User: The target is a phage protein from Gammaproteobacteria: MSQYRDKFLSLWSQLRISQSFWIVDDIINEEFWIVDIDDITLEIRPQQNIKITKHAFVAVIDYLVEHNHFIDNACEVRTGDTYERSVPLSRVVQEANPYMTECCLNYVLAILKALGIVDITATRLNRVWLVELPDDDVESNE

The starting design is a 66-residue minibinder: NPLSFSMEDLSEPEREFLRAIVQMQREGKISEEQAFQFFRFVMELASGEPVSDEDVRAVIEEFENQ

In silico complex, binder last:
């Protein structure tokens, strides 16, 4: 279990109803907010009842960690005009979230960015990477 | 061999989610393999450790016998 997974799990209980987020995109300026949350899922608006499992967030984090996607090896979020050409990360989210047939990757990434776990470029070639976490006040043991 | 994991180790929202997974699989909305992976994921999240395929199958049976 990575330090990023642990951080996310500790922050899940801090997500609250009415907390809002912005999609990170070069064209679309869309706000969404949490309308319900429990120990395993959250639900957002303004779209229909979009439910996202905690599993989807963890799956994204685990993928980024496994493939070493830090700032110098940023992960492509999509490579064209449609999500059907999306990189494996879009499929990771889709397989981890049984409630949606369409990709919810943008919502997952916006929340992870707000939690300080990832950062995202808002350009035509969207990329995501794990933010370097501060040390846990570990004393230097030279 | 005592069972290392059971339904009692899950929170009620986790149990509700997994009951929904069983129902979705019975309705053909997700495959048996997908359902298996959802069970494994929830169980590993709850325990904080890797879970064996045997334990996953045992817990699936618990849910299917409700």
């Amino acid at each position: 279990m990575s330090q990023y997974r642990d951080k996310f799990l500790s922050l899940w209980s801090q997500l609250r109803i009415s907390q809002s987020f912005w999609i990170v995109d070069d064209i679309i300026n869309e706000e969404f907010w949490i309308v319900d949350i429990d120990d395993i899922t959250l639900e957002i608006r303004p779209q229909q009842n979009i439910k996202i499992t905690k599993h989807a967030f963890v799956a994204v984090i685990d993928y980024l960690v496994e493939h070493n996607h830090f700032i110098d090896n940023a992960c492509e979020v999509r490579t064209g005009d449609t999500y059907e050409r999306s990189v494996p990360l879009s499929r990771v989210v889709q397989e981890a979230n049984p409630y949606m047939t369409e990709c919810c990757l943008n919502y997952v990434l916006a929340i992870l960015k707000a939690l300080g776990i990832v950062d995202i470029t808002a350009t035509r070639l969207n990329r995501v990477w794990l933010v370097e976490l501060p040390d846990d006040d570990v004393e230097s043991n030279e | 061999n005592p069972l290392s994991f059971s339904m009692e180790d899950l929170s009620e929202p986790e149990r509700e989610f997994l009951r929904a997974i069983v129902q979705m699989q019975r309705e053909g909305k997700i495959s048996e393999e997908q359902a298996f992976q959802f069970f494994r994921f929830v169980m590993e999240l709850a325990s904080g450790e890797p879970v064996s395929d045997e334990d996953v199958r045992a817990v699936i049976e618990e849910f299917e016998n409700q």

How does it sit?

Reply: Mainly on two helices. From the first, binder F17, I21 and M24 gather around target P98 and Y99. From the second, F38, F41, V42 and L45 cover a surface including target I40, K54 and H55. All structures and binding effects here are computed, not measured.

User: Binder F41 packs against target K54, H55 and V58. What does F41E do?

Reply: It ranks worse than the starting design, and no reliable pose emerges. A charged carboxylate probably cannot replace the ring's broad nonpolar contact.

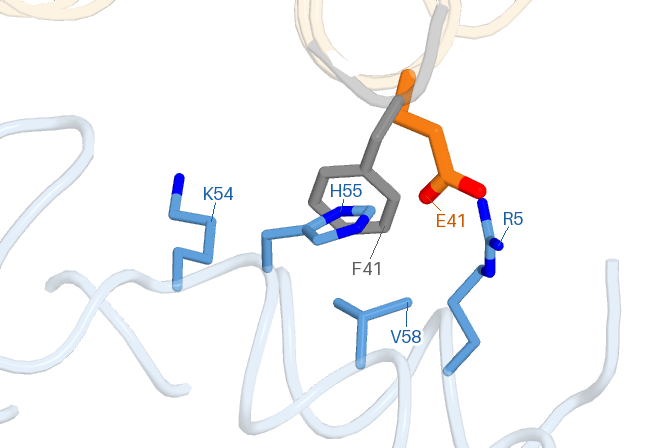
F41E near target R5, K54, H55 and V58, with the old side chain gray, the new one orange and target residues blue. Here and below, any dashes link polar atoms that lie close in one sampled model; the text goes by what most predictions agree on, which may be fewer bonds.

User: And L45G, at a leucine touching target L9 and K54?

Reply: Predicted affinity is lower, and the placement is uncertain. Glycine removes the packing side chain and may also loosen the helix.

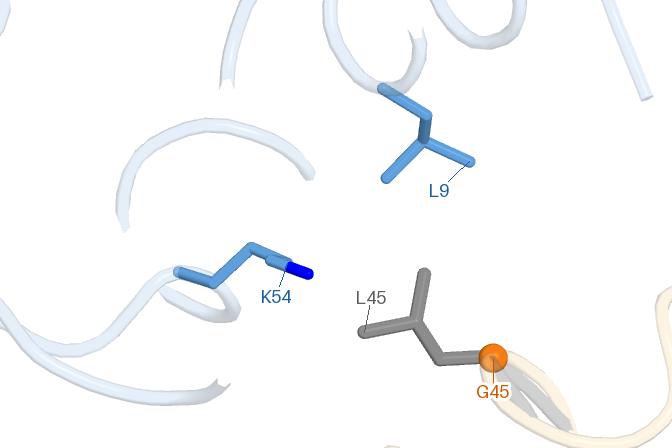
L45G overlaid on the earlier pose, with target L9 and K54.

User: Binder V42 rests on target I40. What about V42K?

Reply: That mutant ranks far worse and has no dependable pose. A long, charged side chain likely fits badly against isoleucine.

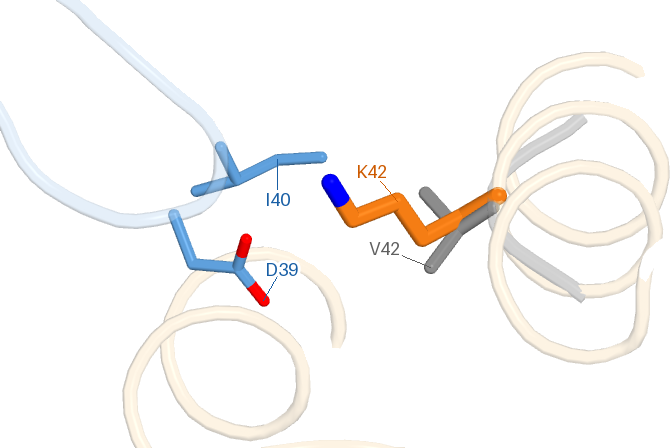
V42K overlaid on the earlier pose, with target D39 and I40.

User: How does F41Q fare at the ring lying on target K54, H55 and V58?

Reply: It is predicted to be deleterious, again without a trustworthy pose. Since uncharged glutamine also loses, the missing ring probably matters more than glutamate's charge.

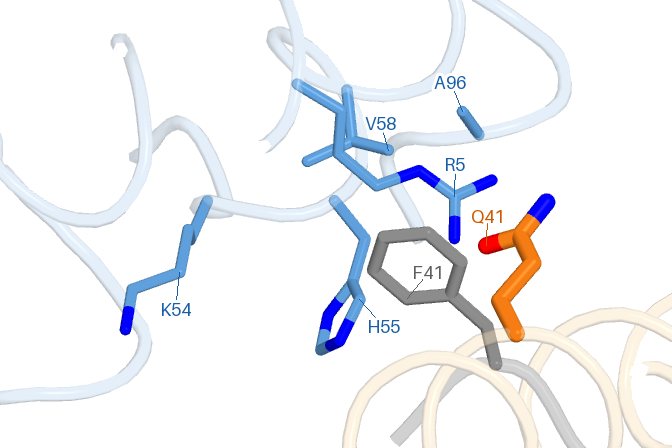
F41Q beside target R5, K54, H55, V58 and A96.

User: Binder A20 has no consistent target contact. What happens with A20D?

Reply: It ranks better and becomes the incumbent, the best design so far and the base for further substitutions. D20 only grazes target Y99, while binder M24 gains contact with target P98. A small shift in seating may explain the gain.

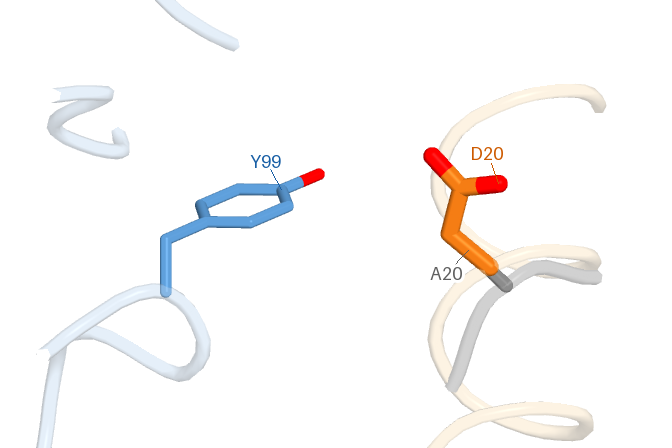
A20D beside target Y99.

User: What about F17Y/I30L/F41L? F17 touches target I40, T53, P98 and Y99, I30 brushes P98, and F41 now touches I40, K54, H55 and V58.

Reply: The mutant is predicted to bind more weakly. Y17 keeps its partners and adds target T41, but L30 loses touch and L41 retains only H55, while neighboring contacts rearrange. Reduced packing at 41 is a plausible cause, though not isolated.

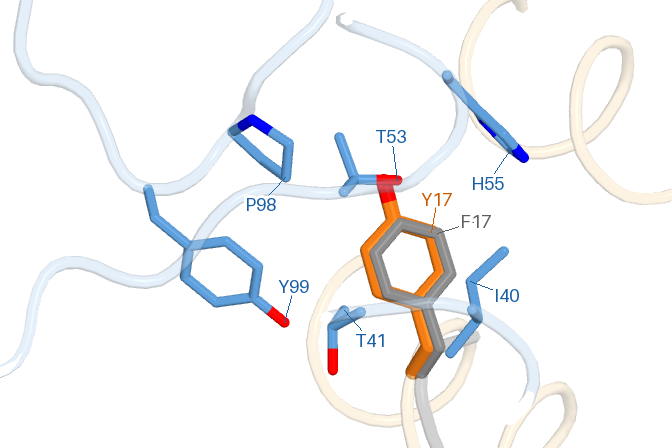
F17Y among target I40, T41, T53, H55, P98 and Y99.

User: Binder S11, in a loop, hydrogen-bonds to target D39. How does S11H compare?

Reply: It ranks lower. H11 makes no lasting contact, suggesting that the larger ring cannot reproduce serine's short-range bond.

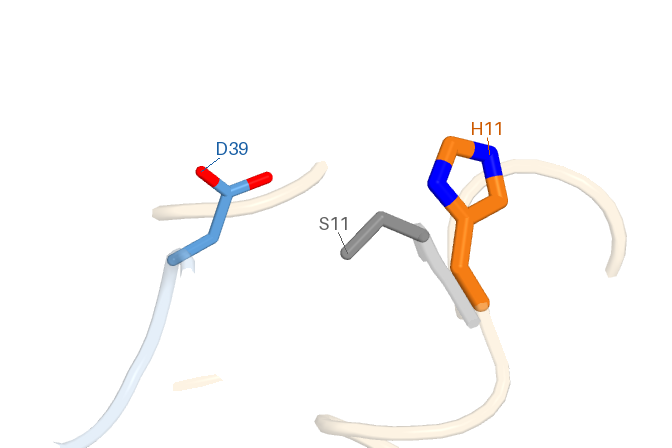
S11H near target D39.

User: And M24L, where methionine lies against target P98 and Y99?

Reply: Predicted affinity falls. L24 keeps P98 but loses Y99, and binder S11's bond to target D39 disappears. Branched leucine may lack the reach needed here.

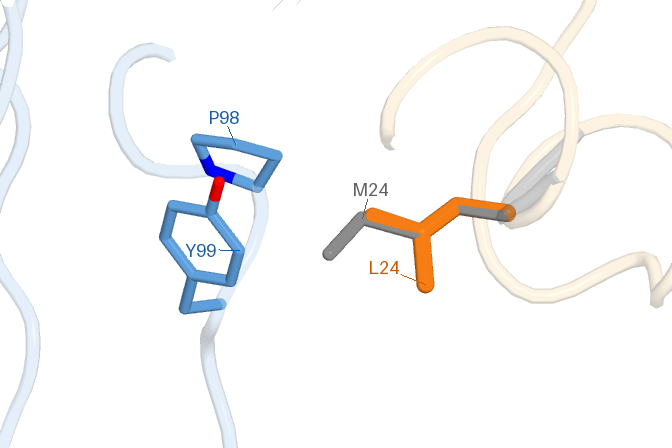
M24L with target P98 and Y99.

User: Take P13N/F17L/M24H. P13 touches target D38, F17 touches I40, T53, P98 and Y99, and M24 shares the last two.

Reply: Together they are predicted to be strongly deleterious, leaving no credible pose. Much of the first helix's nonpolar face changes at once, so no single substitution can be blamed.

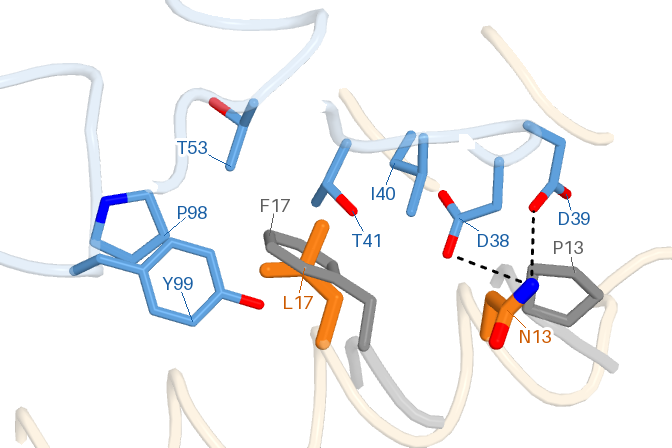
F17L and P13N near target D38, D39, I40, T53, P98 and Y99.

User: What of F38Y/F41Y? F38 contacts target H55, A96 and P98, and F41 contacts I40, K54, H55 and V58.

Reply: The pair ranks worse. Y38 keeps its contacts and adds a hydrogen bond to target E95's backbone, but Y41 holds only H55. Lost packing at 41 may outweigh the new bond.

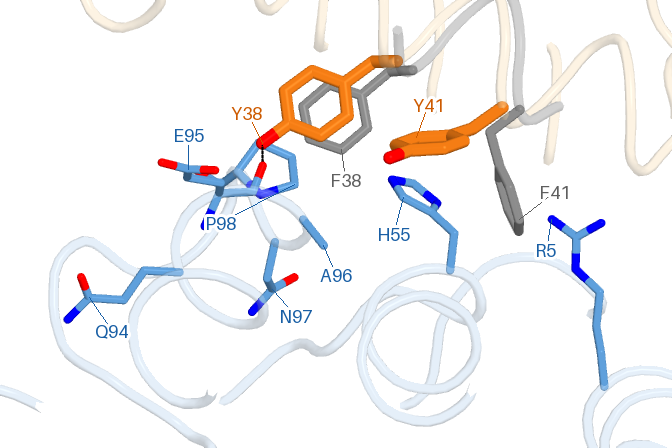
F38Y and F41Y with target R5, H55, E95, A96 and P98.

User: What does S11Y do at the serine bonded to target D39?

Reply: Predicted affinity is much lower, and the pose is unresolved. Together with histidine, this suggests that bulky rings fit this loop position poorly.

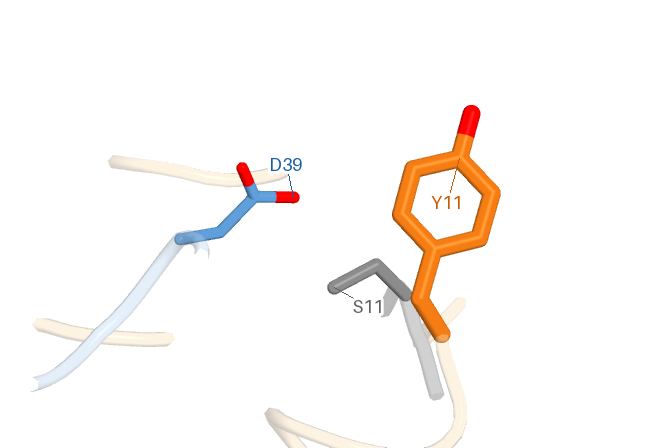
S11Y near target D39.

User: And M24F, at the methionine touching target P98 and Y99?

Reply: It is predicted to bind more tightly and becomes the incumbent. F24 keeps both partners, and binder D20 now packs against Y99. An aromatic face likely suits the proline and tyrosine rings, spanning both as leucine does not.

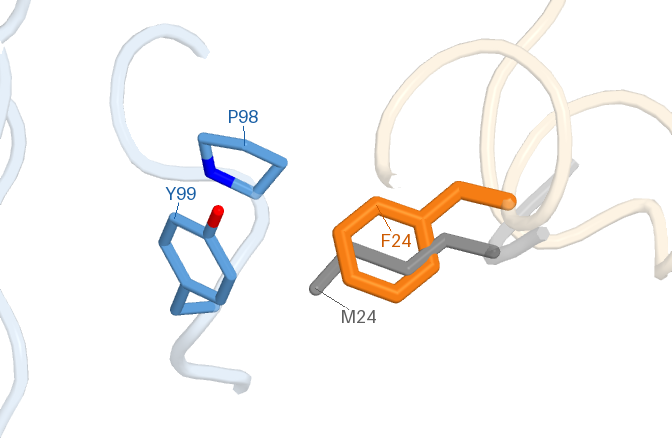
M24F with target P98 and Y99.

User: Binder D20 now also hydrogen-bonds to target Y99, and I30 skims P98. How does D20E/I30E do?

Reply: It ranks lower. Both glutamates preserve the earlier contacts, so those do not explain the drop.

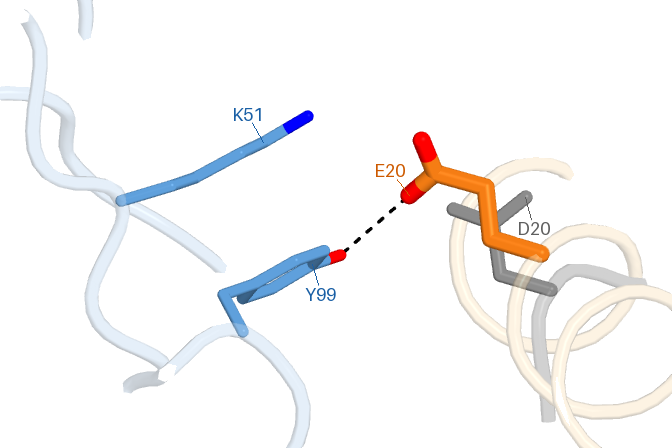
D20E with target K51 and Y99.

User: What about Q34I, where glutamine only just reaches target E95?

Reply: The substitution is predicted to be deleterious. I34 has no stable target contact, and binder F17 loses target P98, perhaps through a shift in seating.

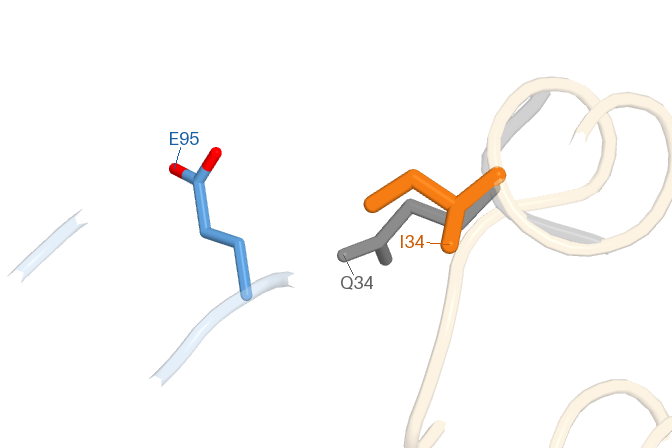
Q34I near target E95.

User: Consider E14A/F38N. E14 sits against the like-charged target D39, and F38 packs against H55, A96 and P98.

Reply: This mutant ranks higher and takes over as incumbent. A14 packs against target I40, and N38 hydrogen-bonds to H55. Relief of charge repulsion and the new bond could each help, but their contributions cannot be separated.

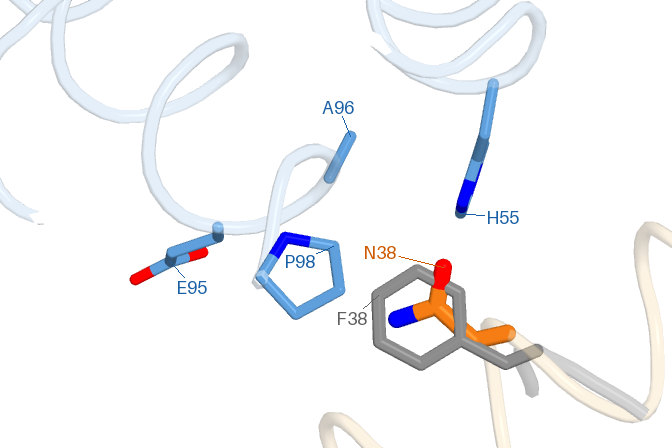
F38N with target H55, E95, A96 and P98.

User: And L45F, at the leucine against target L9 and K54?

Reply: It is predicted to bind far more weakly. F45 keeps both partners and adds target D39, so extra contact is no guarantee. The ring may crowd the site. With glycine also losing, leucine's size seems well matched.

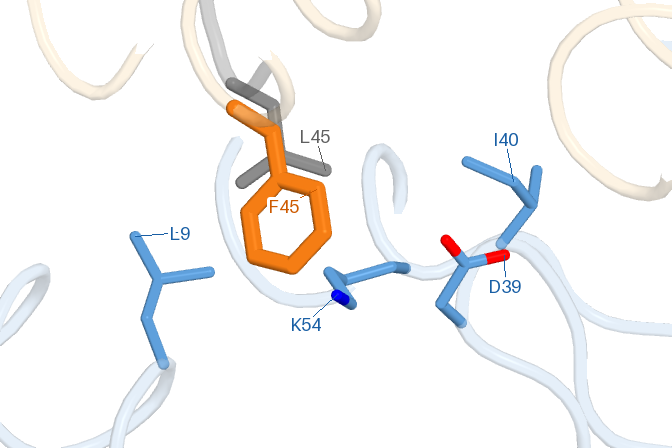
L45F among target L9, D39, I40 and K54.

User: What about E16R/I21V/Q34I? E16 has no regular target contact, I21 packs against target P98, and Q34 now hydrogen-bonds to E95's backbone.

Reply: The combination is predicted to be beneficial and becomes the incumbent. R16 forms a salt bridge with target D38, V21 only brushes P98, and I34 packs against E95. Binder N38 gains a bond to E95's backbone and contact with P98. The salt bridge is a plausible contributor, but nothing isolates it. Q34I alone ranks worse in an earlier background, so it may depend on context or simply be carried by the others.

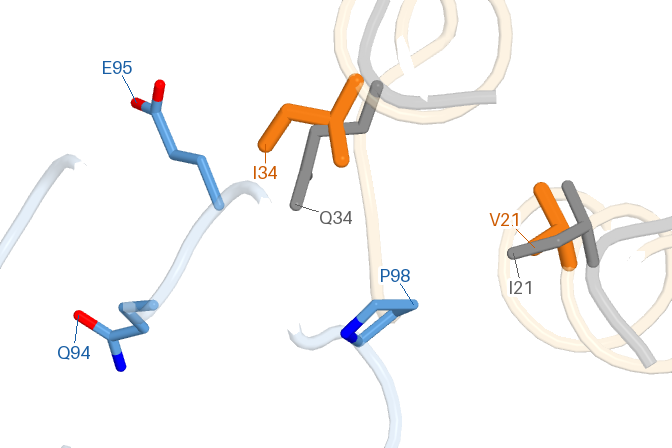
Q34I and I21V with target Q94, E95 and P98.

User: Which design is best overall?

Reply: This last mutant, carrying E14A/E16R/A20D/I21V/M24F/Q34I/F38N. It ranks far better than the start, with a confidently predicted interface: NPLSFSMEDLSEPARRFLRDVVQFQREGKISEEIAFQNFRFVMELASGEPVSDEDVRAVIEEFENQ

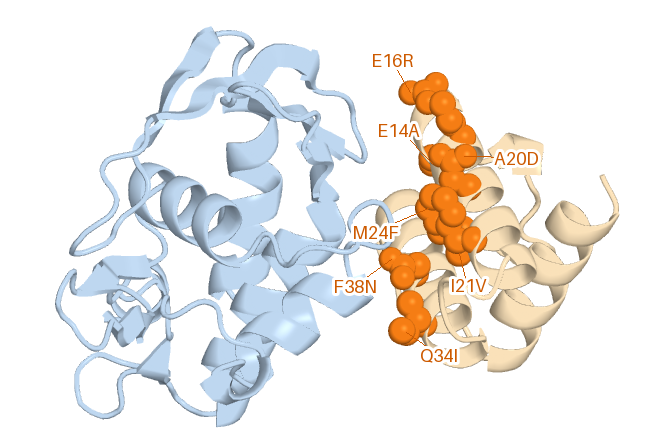
The final complex, with the target pale blue, the binder pale orange and side chains differing from the start as orange spheres.

User: What does this target want from a binder?

Reply: The predictions favor a nonpolar core: phenylalanine at binder 17 over target I40, T53, P98 and Y99, phenylalanine at 24 across P98 and Y99, phenylalanine at 41 against K54, H55 and V58, and leucine at 45 against L9 and K54.

Around that core, they favor aspartate at 20 beside target Y99. On evidence from combined substitutions only, they also favor alanine at 14 rather than an acid near target D39, arginine at 16 facing D38, and asparagine at 38 bonding to H55 and E95's backbone.

They disfavor bulky rings at binder 11, leucine at 24, polar replacements at 41, lysine at 42, and either glycine or phenylalanine at 45.